# Fitting a nanobody to a clostridial Hpt domain

How do you grip a helical surface where oily side chains lie among arginines and lysines? A binder has to cover the hydrophobic patches while leaving the charged and polar groups with partners or access to water. That is the problem posed by this Hpt domain-containing protein from an unclassified Clostridium.

Target sequence: MNENFKTALVEAGVDVEGSIRRFCGNEGLYEKFLMKFLADDNFDKMEPAFRDNDFDTALIAAHTLKGVSANLGINRVYEIASEIVNLIRNEKYEDAKGLYNNFENAYKEIYQIIEHEQR

Starting nanobody: QVQLVESGGGLVQAGGSLRLSCAASGRISSDYIMGWFRQAPGKEREFVAVVTWPIGFIDYAHSVKGRFTISRDNAKNTVYLQMNSLKPEDTAVYYCAVLGPPSDPGKLQYWGQGTQVTVSS

Structure prediction before any mutation:
Amino acid sequence: MNENFKTALVEAGVDVEGSIRRFCGNEGLYEKFLMKFLADDNFDKMEPAFRDNDFDTALIAAHTLKGVSANLGINRVYEIASEIVNLIRNEKYEDAKGLYNNFENAYKEIYQIIEHEQR
Amino acid sequence: QVQLVESGGGLVQAGGSLRLSCAASGRISSDYIMGWFRQAPGKEREFVAVVTWPIGFIDYAHSVKGRFTISRDNAKNTVYLQMNSLKPEDTAVYYCAVLGPPSDPGKLQYWGQGTQVTVSS
């Protein structure tokens, strides 16, 4: 695993070392799962779902991204996705929509770091 | 605490099939990663297959791709490994594993006791 890549992830709040330990010290396996983050299409569903007040779709997408982020140690995305899930489940829809920009920024930061390493 | 019990190992001829099961007991959430590792005599334990939820990502070691299929039944806290087209080099003790979430500081992995798979030529 490239040192510049590790540093970029850590600076973005990713728990790289904890995740590698959880993957039994298998950096290659962890890196494969990081690359799969680019293939997940749930983020692309979030903005249209919120725009159309389709909170069932938004909930499914956010809950999936919460799980992805937990597995990969992507703490910023995990925390915001968790809050979106909780707000939707408590029918606080406008508050959930209000988090979208923060969620988008956190998601795109991680996406760009991983995409740059993939090349 | 999580306890893992593997089953389904045994002796099989090359080209045959086996299905391993791993039942987890204790507190396990749907966002834990579950998988299979194996250890042949005199070798290091090696990755075989892993499945994650809710993201549904699955990965396999190159040596088993296309022959092995991992699946998970969250309602039963059980993971399965369907092993087809078995080869003598698949002979090993197969271990079920649960890889803990980032928020579990005390235990990073839980391991079963292992189940022997022997593939004869």

Every structure here, and every gain or loss in binding, is a computed estimate rather than a measurement. Numbering runs sequentially along each chain, without an antibody scheme. All mutations are in the binder, where positions 30–33 lie in CDR1, 50–59 in CDR2 and 99–109 in CDR3.

At the start, CDR2 covers the target's L29, F33 and the helix around T64, while CDR3 meets its R21, R22 and C24. Each variant is built from, and compared with, the best design so far.

## 1. Positions 54 and 100

Predicted affinity following P54->I + G100->V turns out higher. Position 54 gives up its contacts with the target's T64 and G67, while valine keeps glycine's backbone hydrogen bond to R22. The binder's D31, I33 and L99 also gain contacts with that arginine, which may explain the improvement. Both mutations carry forward.

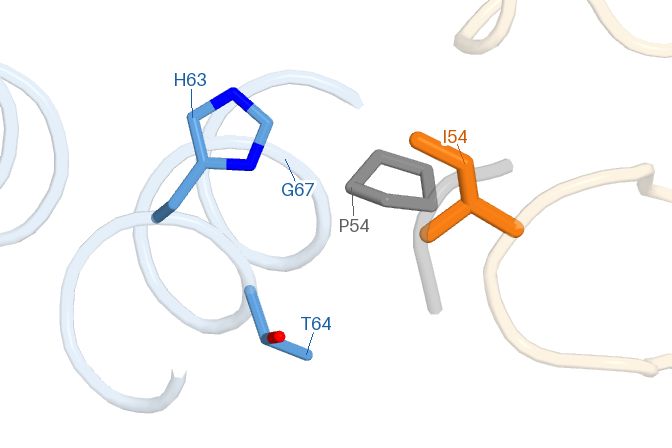
P54->I near the target's H63, T64 and G67, with the old side chain gray, the new one orange and target residues blue. These views use one predicted model apiece and draw its polar contacts as dashes; the description keeps to bonds found in a majority of the models.

## 2. Positions 59 and 109

Swap in D59->V + Q109->S and the nanobody is predicted to bind more weakly. Valine lies against the target's L29, K32 and F33 but cannot keep aspartate's salt bridge to K32. The shorter serine loses glutamine's hydrogen bonds to the target's R21 and R22 backbone, and its contact with C24. Either loss could matter.

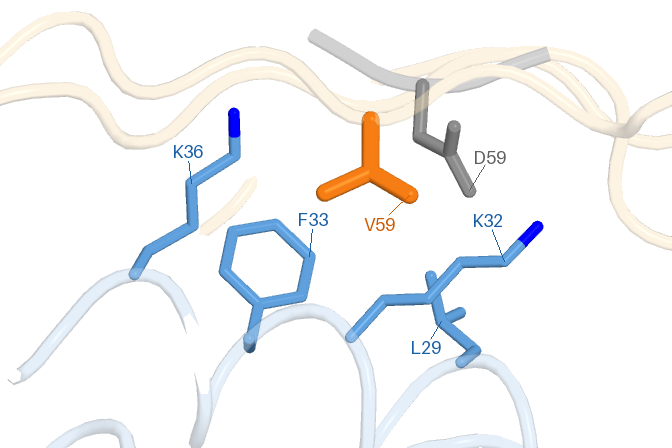
D59->V beside the target's L29, K32, F33 and K36.

## 3. Positions 32 and 108

Modelled engagement of the target by the Y32->A + L108->F variant wanes sharply, and the complex cannot be placed reliably. Tyrosine only grazed the target's R22, whereas leucine rested against R21 and R22. A rigid ring may fit poorly there, or the tyrosine may support its own loop.

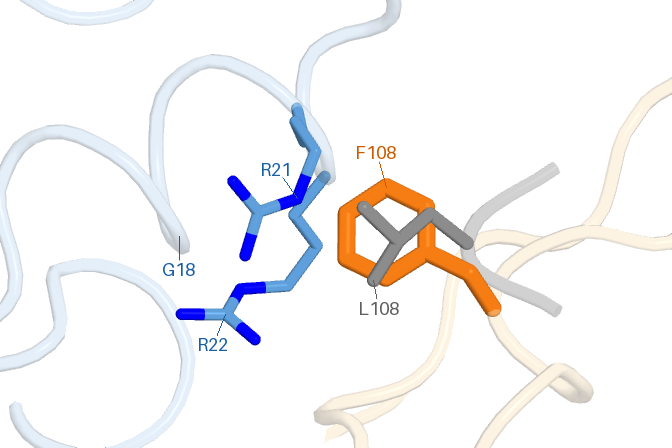
L108->F near the target's G18, R21 and R22.

## 4. Positions 32, 105 and 109

The predicted interaction made by Y32->D + P105->A + Q109->I loses strength. Position 32 loses its light touch on the target's R22, and 105 has no lasting contact before or after. Isoleucine still meets the target's C24 but cannot make glutamine's hydrogen bonds. No single culprit can be picked out.

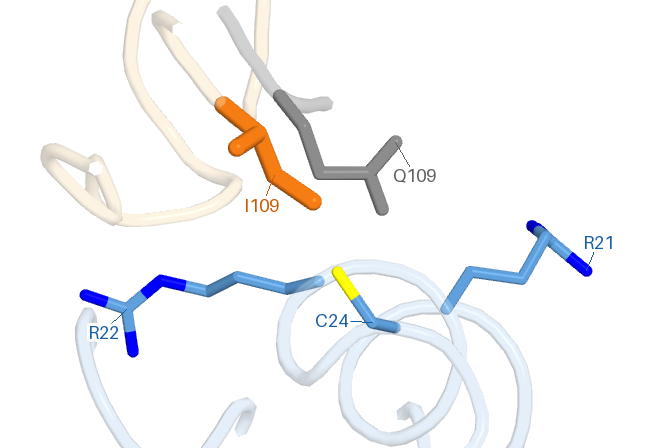
Q109->I beside the target's R21, R22 and C24.

## 5. Positions 59, 103 and 104

With D59->E + S103->F + D104->E applied, binding is presumably enhanced. The longer glutamate trades a salt bridge with the target's K32 for one with K36, and lies along L29, K32 and F33. Phenylalanine reaches the target's A70 and Y78, which serine left uncovered, while 104 stays out of contact. The added coverage plausibly helps, and all three mutations are kept.

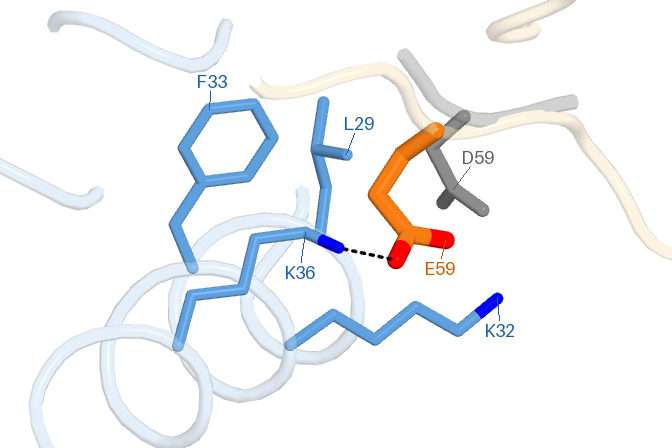
D59->E among the target's L29, K32, F33 and K36.

## 6. Positions 32, 33 and 102

The computed affinity conferred by Y32->E + I33->W + P102->I falls far behind, with no dependable binding geometry. I33 was tucked among the target's R22, F23, F33 and N71, where tryptophan may be too bulky. The variant also removes a loop-stiffening proline beside the target's G18 and puts a charge at 32.

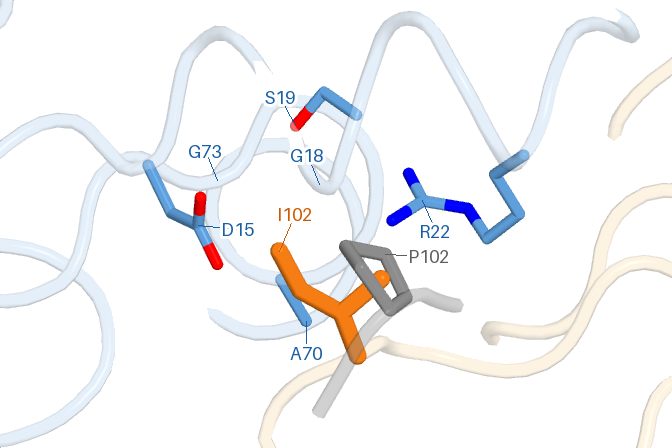
P102->I near the target's D15, G18, S19, R22, A70 and G73.

## 7. Positions 57 and 109

Predicted affinity following F57->E + Q109->D turns out much lower, and the docking is uncertain. Acids might seem suited to this basic surface, but F57 covered the target's F33 and K36, and Q109 bonded to the target's R21 and R22 backbone. Carboxylates are poor substitutes for a hydrophobic ring or a hydrogen-bond donor.

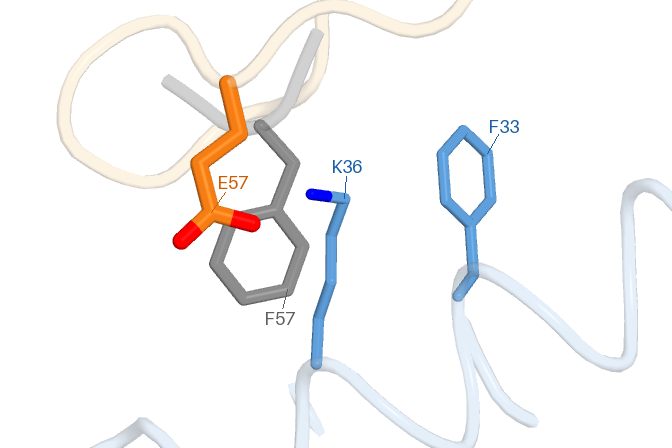
F57->E beside the target's F33 and K36.

## 8. Positions 55, 57 and 99

Swap in I55->V + F57->R + L99->P and the model gives a far weaker binder with no settled placement. Valine shortens a side chain that touched the target's V68, and arginine brings positive charge near its K36. Proline may distort the backbone where L99 hydrogen-bonded to the target's R22.

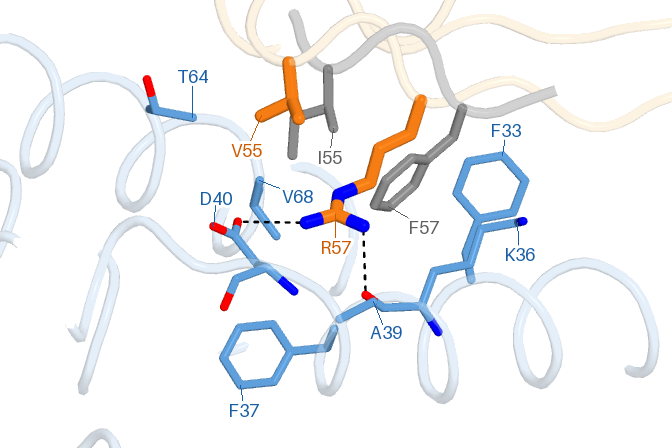
F57->R + I55->V near the target's F33, K36, F37, A39, D40, T64 and V68.

## 9. Positions 57, 99 and 109

Predicted engagement by the F57->Y + L99->Y + Q109->N variant drops steeply, leaving its orientation unresolved. Position 57 gains a hydroxyl near the target's F33, a large ring replaces the leucine against R22 and F23, and the amide at 109 loses reach. Even modest substitutions may add up to a poor fit.

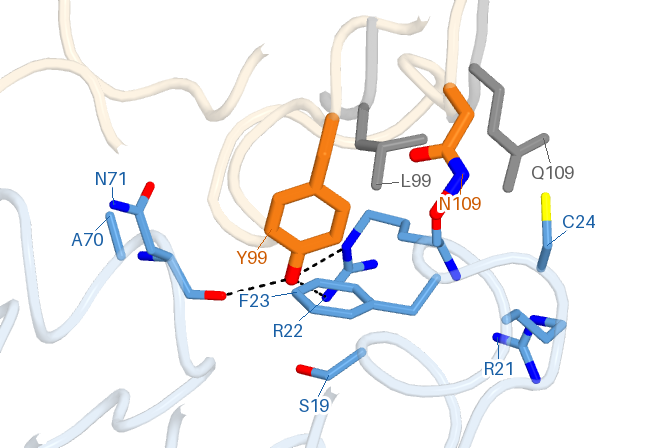
L99->Y + Q109->N near the target's S19, R21, R22, F23, C24, A70 and N71.

## 10. Positions 59, 101 and 108

The modelled interaction made by E59->N + P101->D + L108->E loses much of its strength, and no trustworthy complex emerges. Asparagine lacks the charge that paired with the target's K36. Acids replace a proline that brushed the target's R22 and A70 and a leucine against R21 and R22. Nearby arginines apparently do not guarantee that acids help.

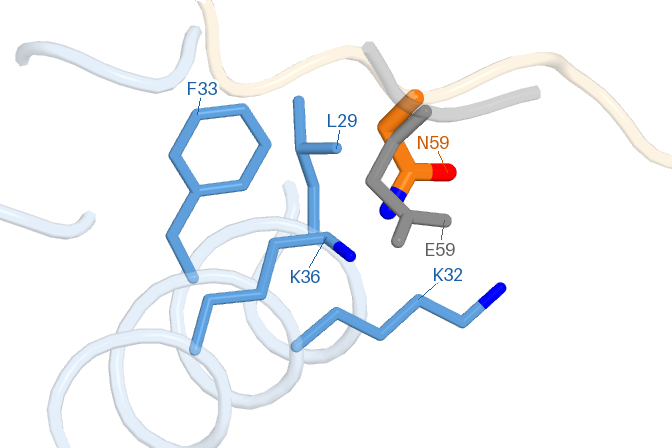
E59->N beside the target's L29, K32, F33 and K36.

## 11. Positions 52 and 99

With T52->S + L99->Y applied, binding is presumably reduced. Serine sits closer against the target's F33 than threonine did, and the binder's I55 gains contacts with F33, K36 and L72. Tyrosine keeps the target's F23 but loses leucine's packing and backbone hydrogen bond with R22, a likely cost.

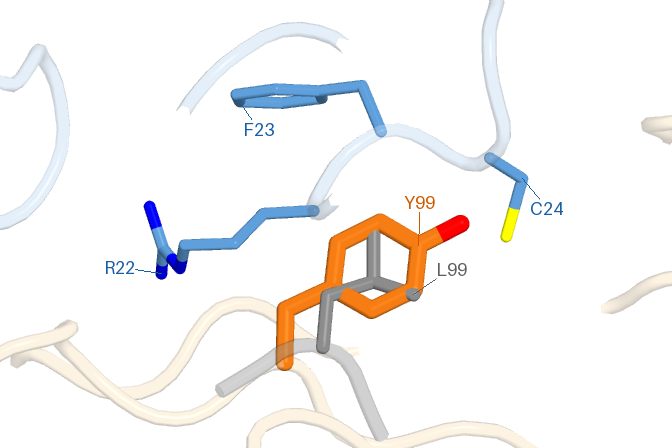
L99->Y beside the target's R22, F23 and C24.

## 12. Positions 52 and 109

The predicted affinity conferred by T52->S + Q109->I exceeds that of the best design so far, and both mutations stay. S52 and I55 make the same gains as in variant 11, pointing to tyrosine as that variant's problem. Isoleucine trades glutamine's hydrogen bonds for nonpolar contact with the target's R22, and the binder's E59 loses its salt bridge. Q109->I also appeared in the weaker variant 4, so its own contribution is uncertain.

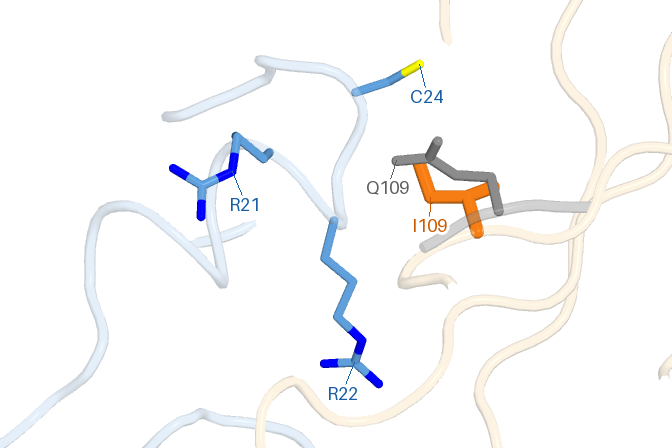
Q109->I near the target's R21, R22 and C24.

## 13. Positions 50, 52 and 102

Computed affinity following V50->I + S52->D + P102->V turns out far lower, without a credible docked structure. V50 touched the target's L29 and F33, S52 its F33, and P102 its R22. Burying aspartate against an aromatic ring is probably costly, though extra bulk at 50 or the missing proline could contribute.

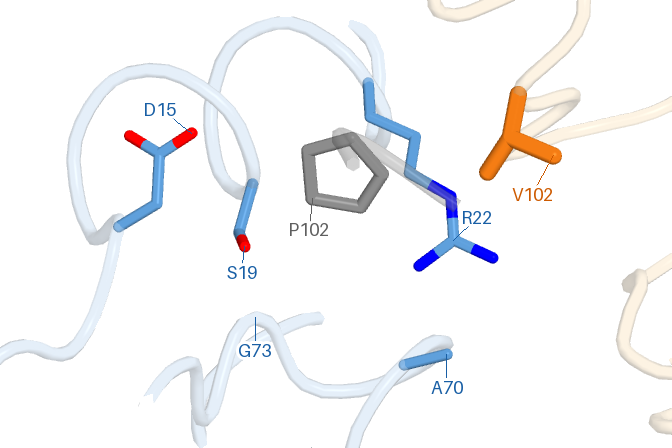
P102->V, laid onto the earlier design's pose, near the target's D15, S19, R22, A70 and G73.

## 14. Positions 33 and 52

Swap in I33->A + S52->F and the nanobody ends up a far stronger predicted binder. Position 33 gives up side-chain contacts with the target's F23, F33 and N71 and gains a backbone hydrogen bond to N71. Phenylalanine spans the target's F33, N71 and L72, where serine met only F33.

Shrinking one side chain plausibly makes room for the other. CDR1 also gains a hydrogen bond from S30 to the target's H63 and a salt bridge from D31 to its K66. The pair carries forward.

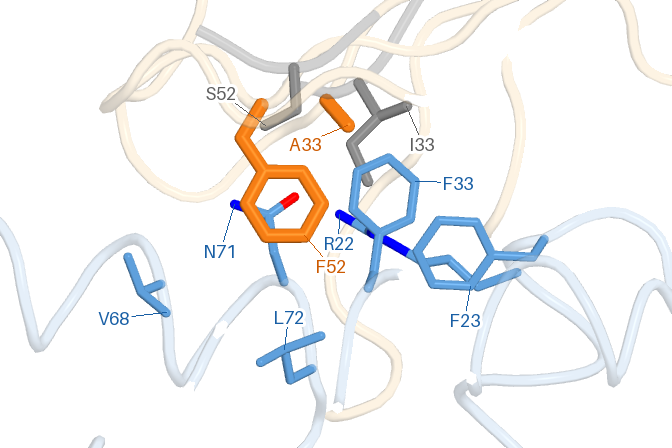
I33->A + S52->F among the target's R22, F23, F33, V68, N71 and L72.

## 15. Positions 31 and 52

Modelled engagement by the D31->E + F52->W variant wanes greatly. Glutamate keeps the salt bridge to the target's K66 but loses aspartate's hydrogen bond to Y78. Tryptophan adds the target's V68, yet the binder's A33 loses its bond to N71 and I54 leaves T64 and G67. The larger ring may push its neighbors away.

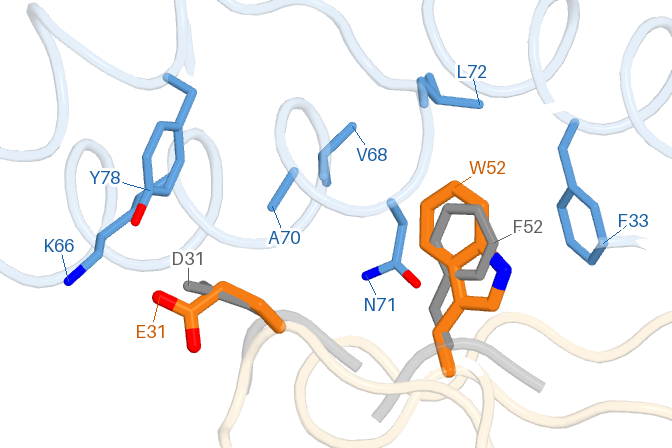
D31->E + F52->W near the target's F33, K66, V68, A70, N71, L72 and Y78.

## 16. Positions 50 and 109

The predicted interaction made by V50->P + I109->W weakens greatly, and the binder shifts. Position 50 moves from the target's F33 to L29. Tryptophan hydrogen-bonds to the target's R22 backbone but loses isoleucine's packing against R22 and C24. CDR1's links to the target's H63 and K66 break, apparently outweighing new contacts elsewhere.

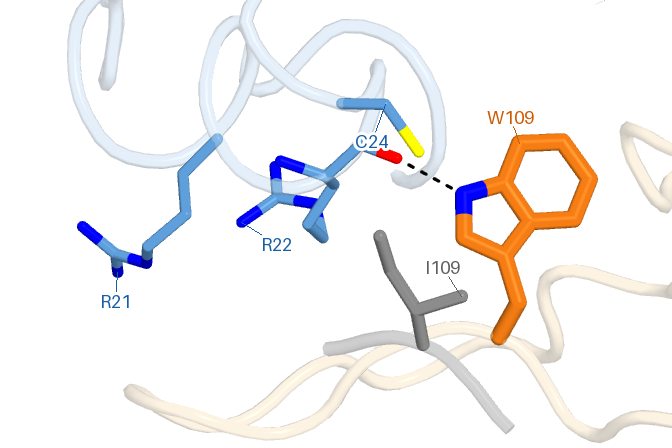
I109->W beside the target's R21, R22 and C24.

## 17. Positions 31 and 52

With D31->E + F52->L applied, binding is presumably reduced. Glutamate again misses the target's Y78, though it adds a backbone bond to R22. Leucine keeps the target's F33 and N71 but exchanges L72 for F23, and the binder's S30 and A33 lose their hydrogen bonds. Since variant 15 shares D31->E, its steeper drop suggests tryptophan fits worse than leucine.

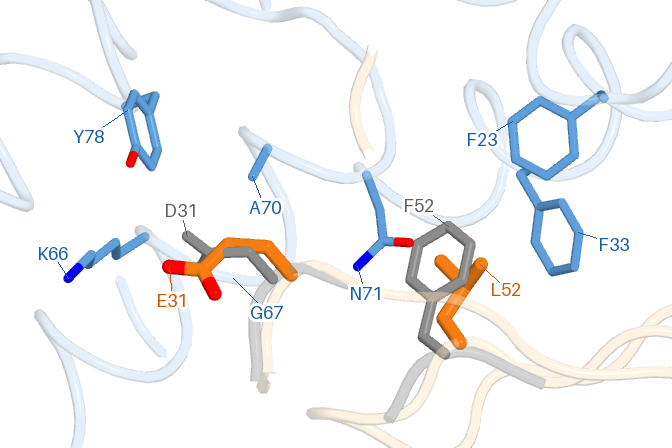
D31->E + F52->L near the target's F23, F33, K66, G67, A70, N71 and Y78.

## What this target wants

The overall best is variant 14, confidently modelled and predicted to bind far better than the start. It carries I33->A + T52->F + P54->I + D59->E + G100->V + S103->F + D104->E + Q109->I.

Final sequence: QVQLVESGGGLVQAGGSLRLSCAASGRISSDYAMGWFRQAPGKEREFVAVVFWIIGFIEYAHSVKGRFTISRDNAKNTVYLQMNSLKPEDTAVYYCAVLVPPFEPGKLIYWGQGTQVTVSS

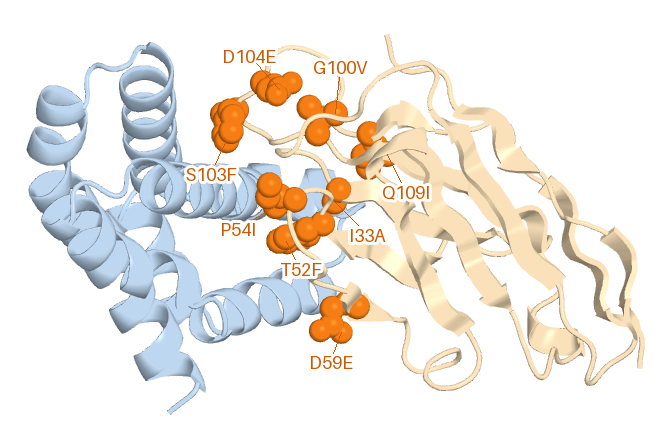
The final complex, with the target pale blue, the binder pale orange and side chains that differ from the start as orange spheres.

The predictions favor hydrophobic cover over the target's F33, supplied by the binder's V50, F52 and F57, with a small alanine at 33. They favor acids where a partner is in reach: D31 for the target's K66 and Y78, and E59 for its K36.

In CDR3, the favored design wraps the target's R22 with the aliphatic L99, L108 and I109, bonds to it through the backbone at 99 and 100, and lays F103 against the target's A70 and Y78. The framework's F37, F47 and W111 cover the target's C24 and L29.

The predictions disfavor tryptophan at 33, 52 or 109, tyrosine at 99, charges at 52, 57 or 108, and replacing the prolines at 101 and 102. Because these mutations all came in combinations, each warning is an inference.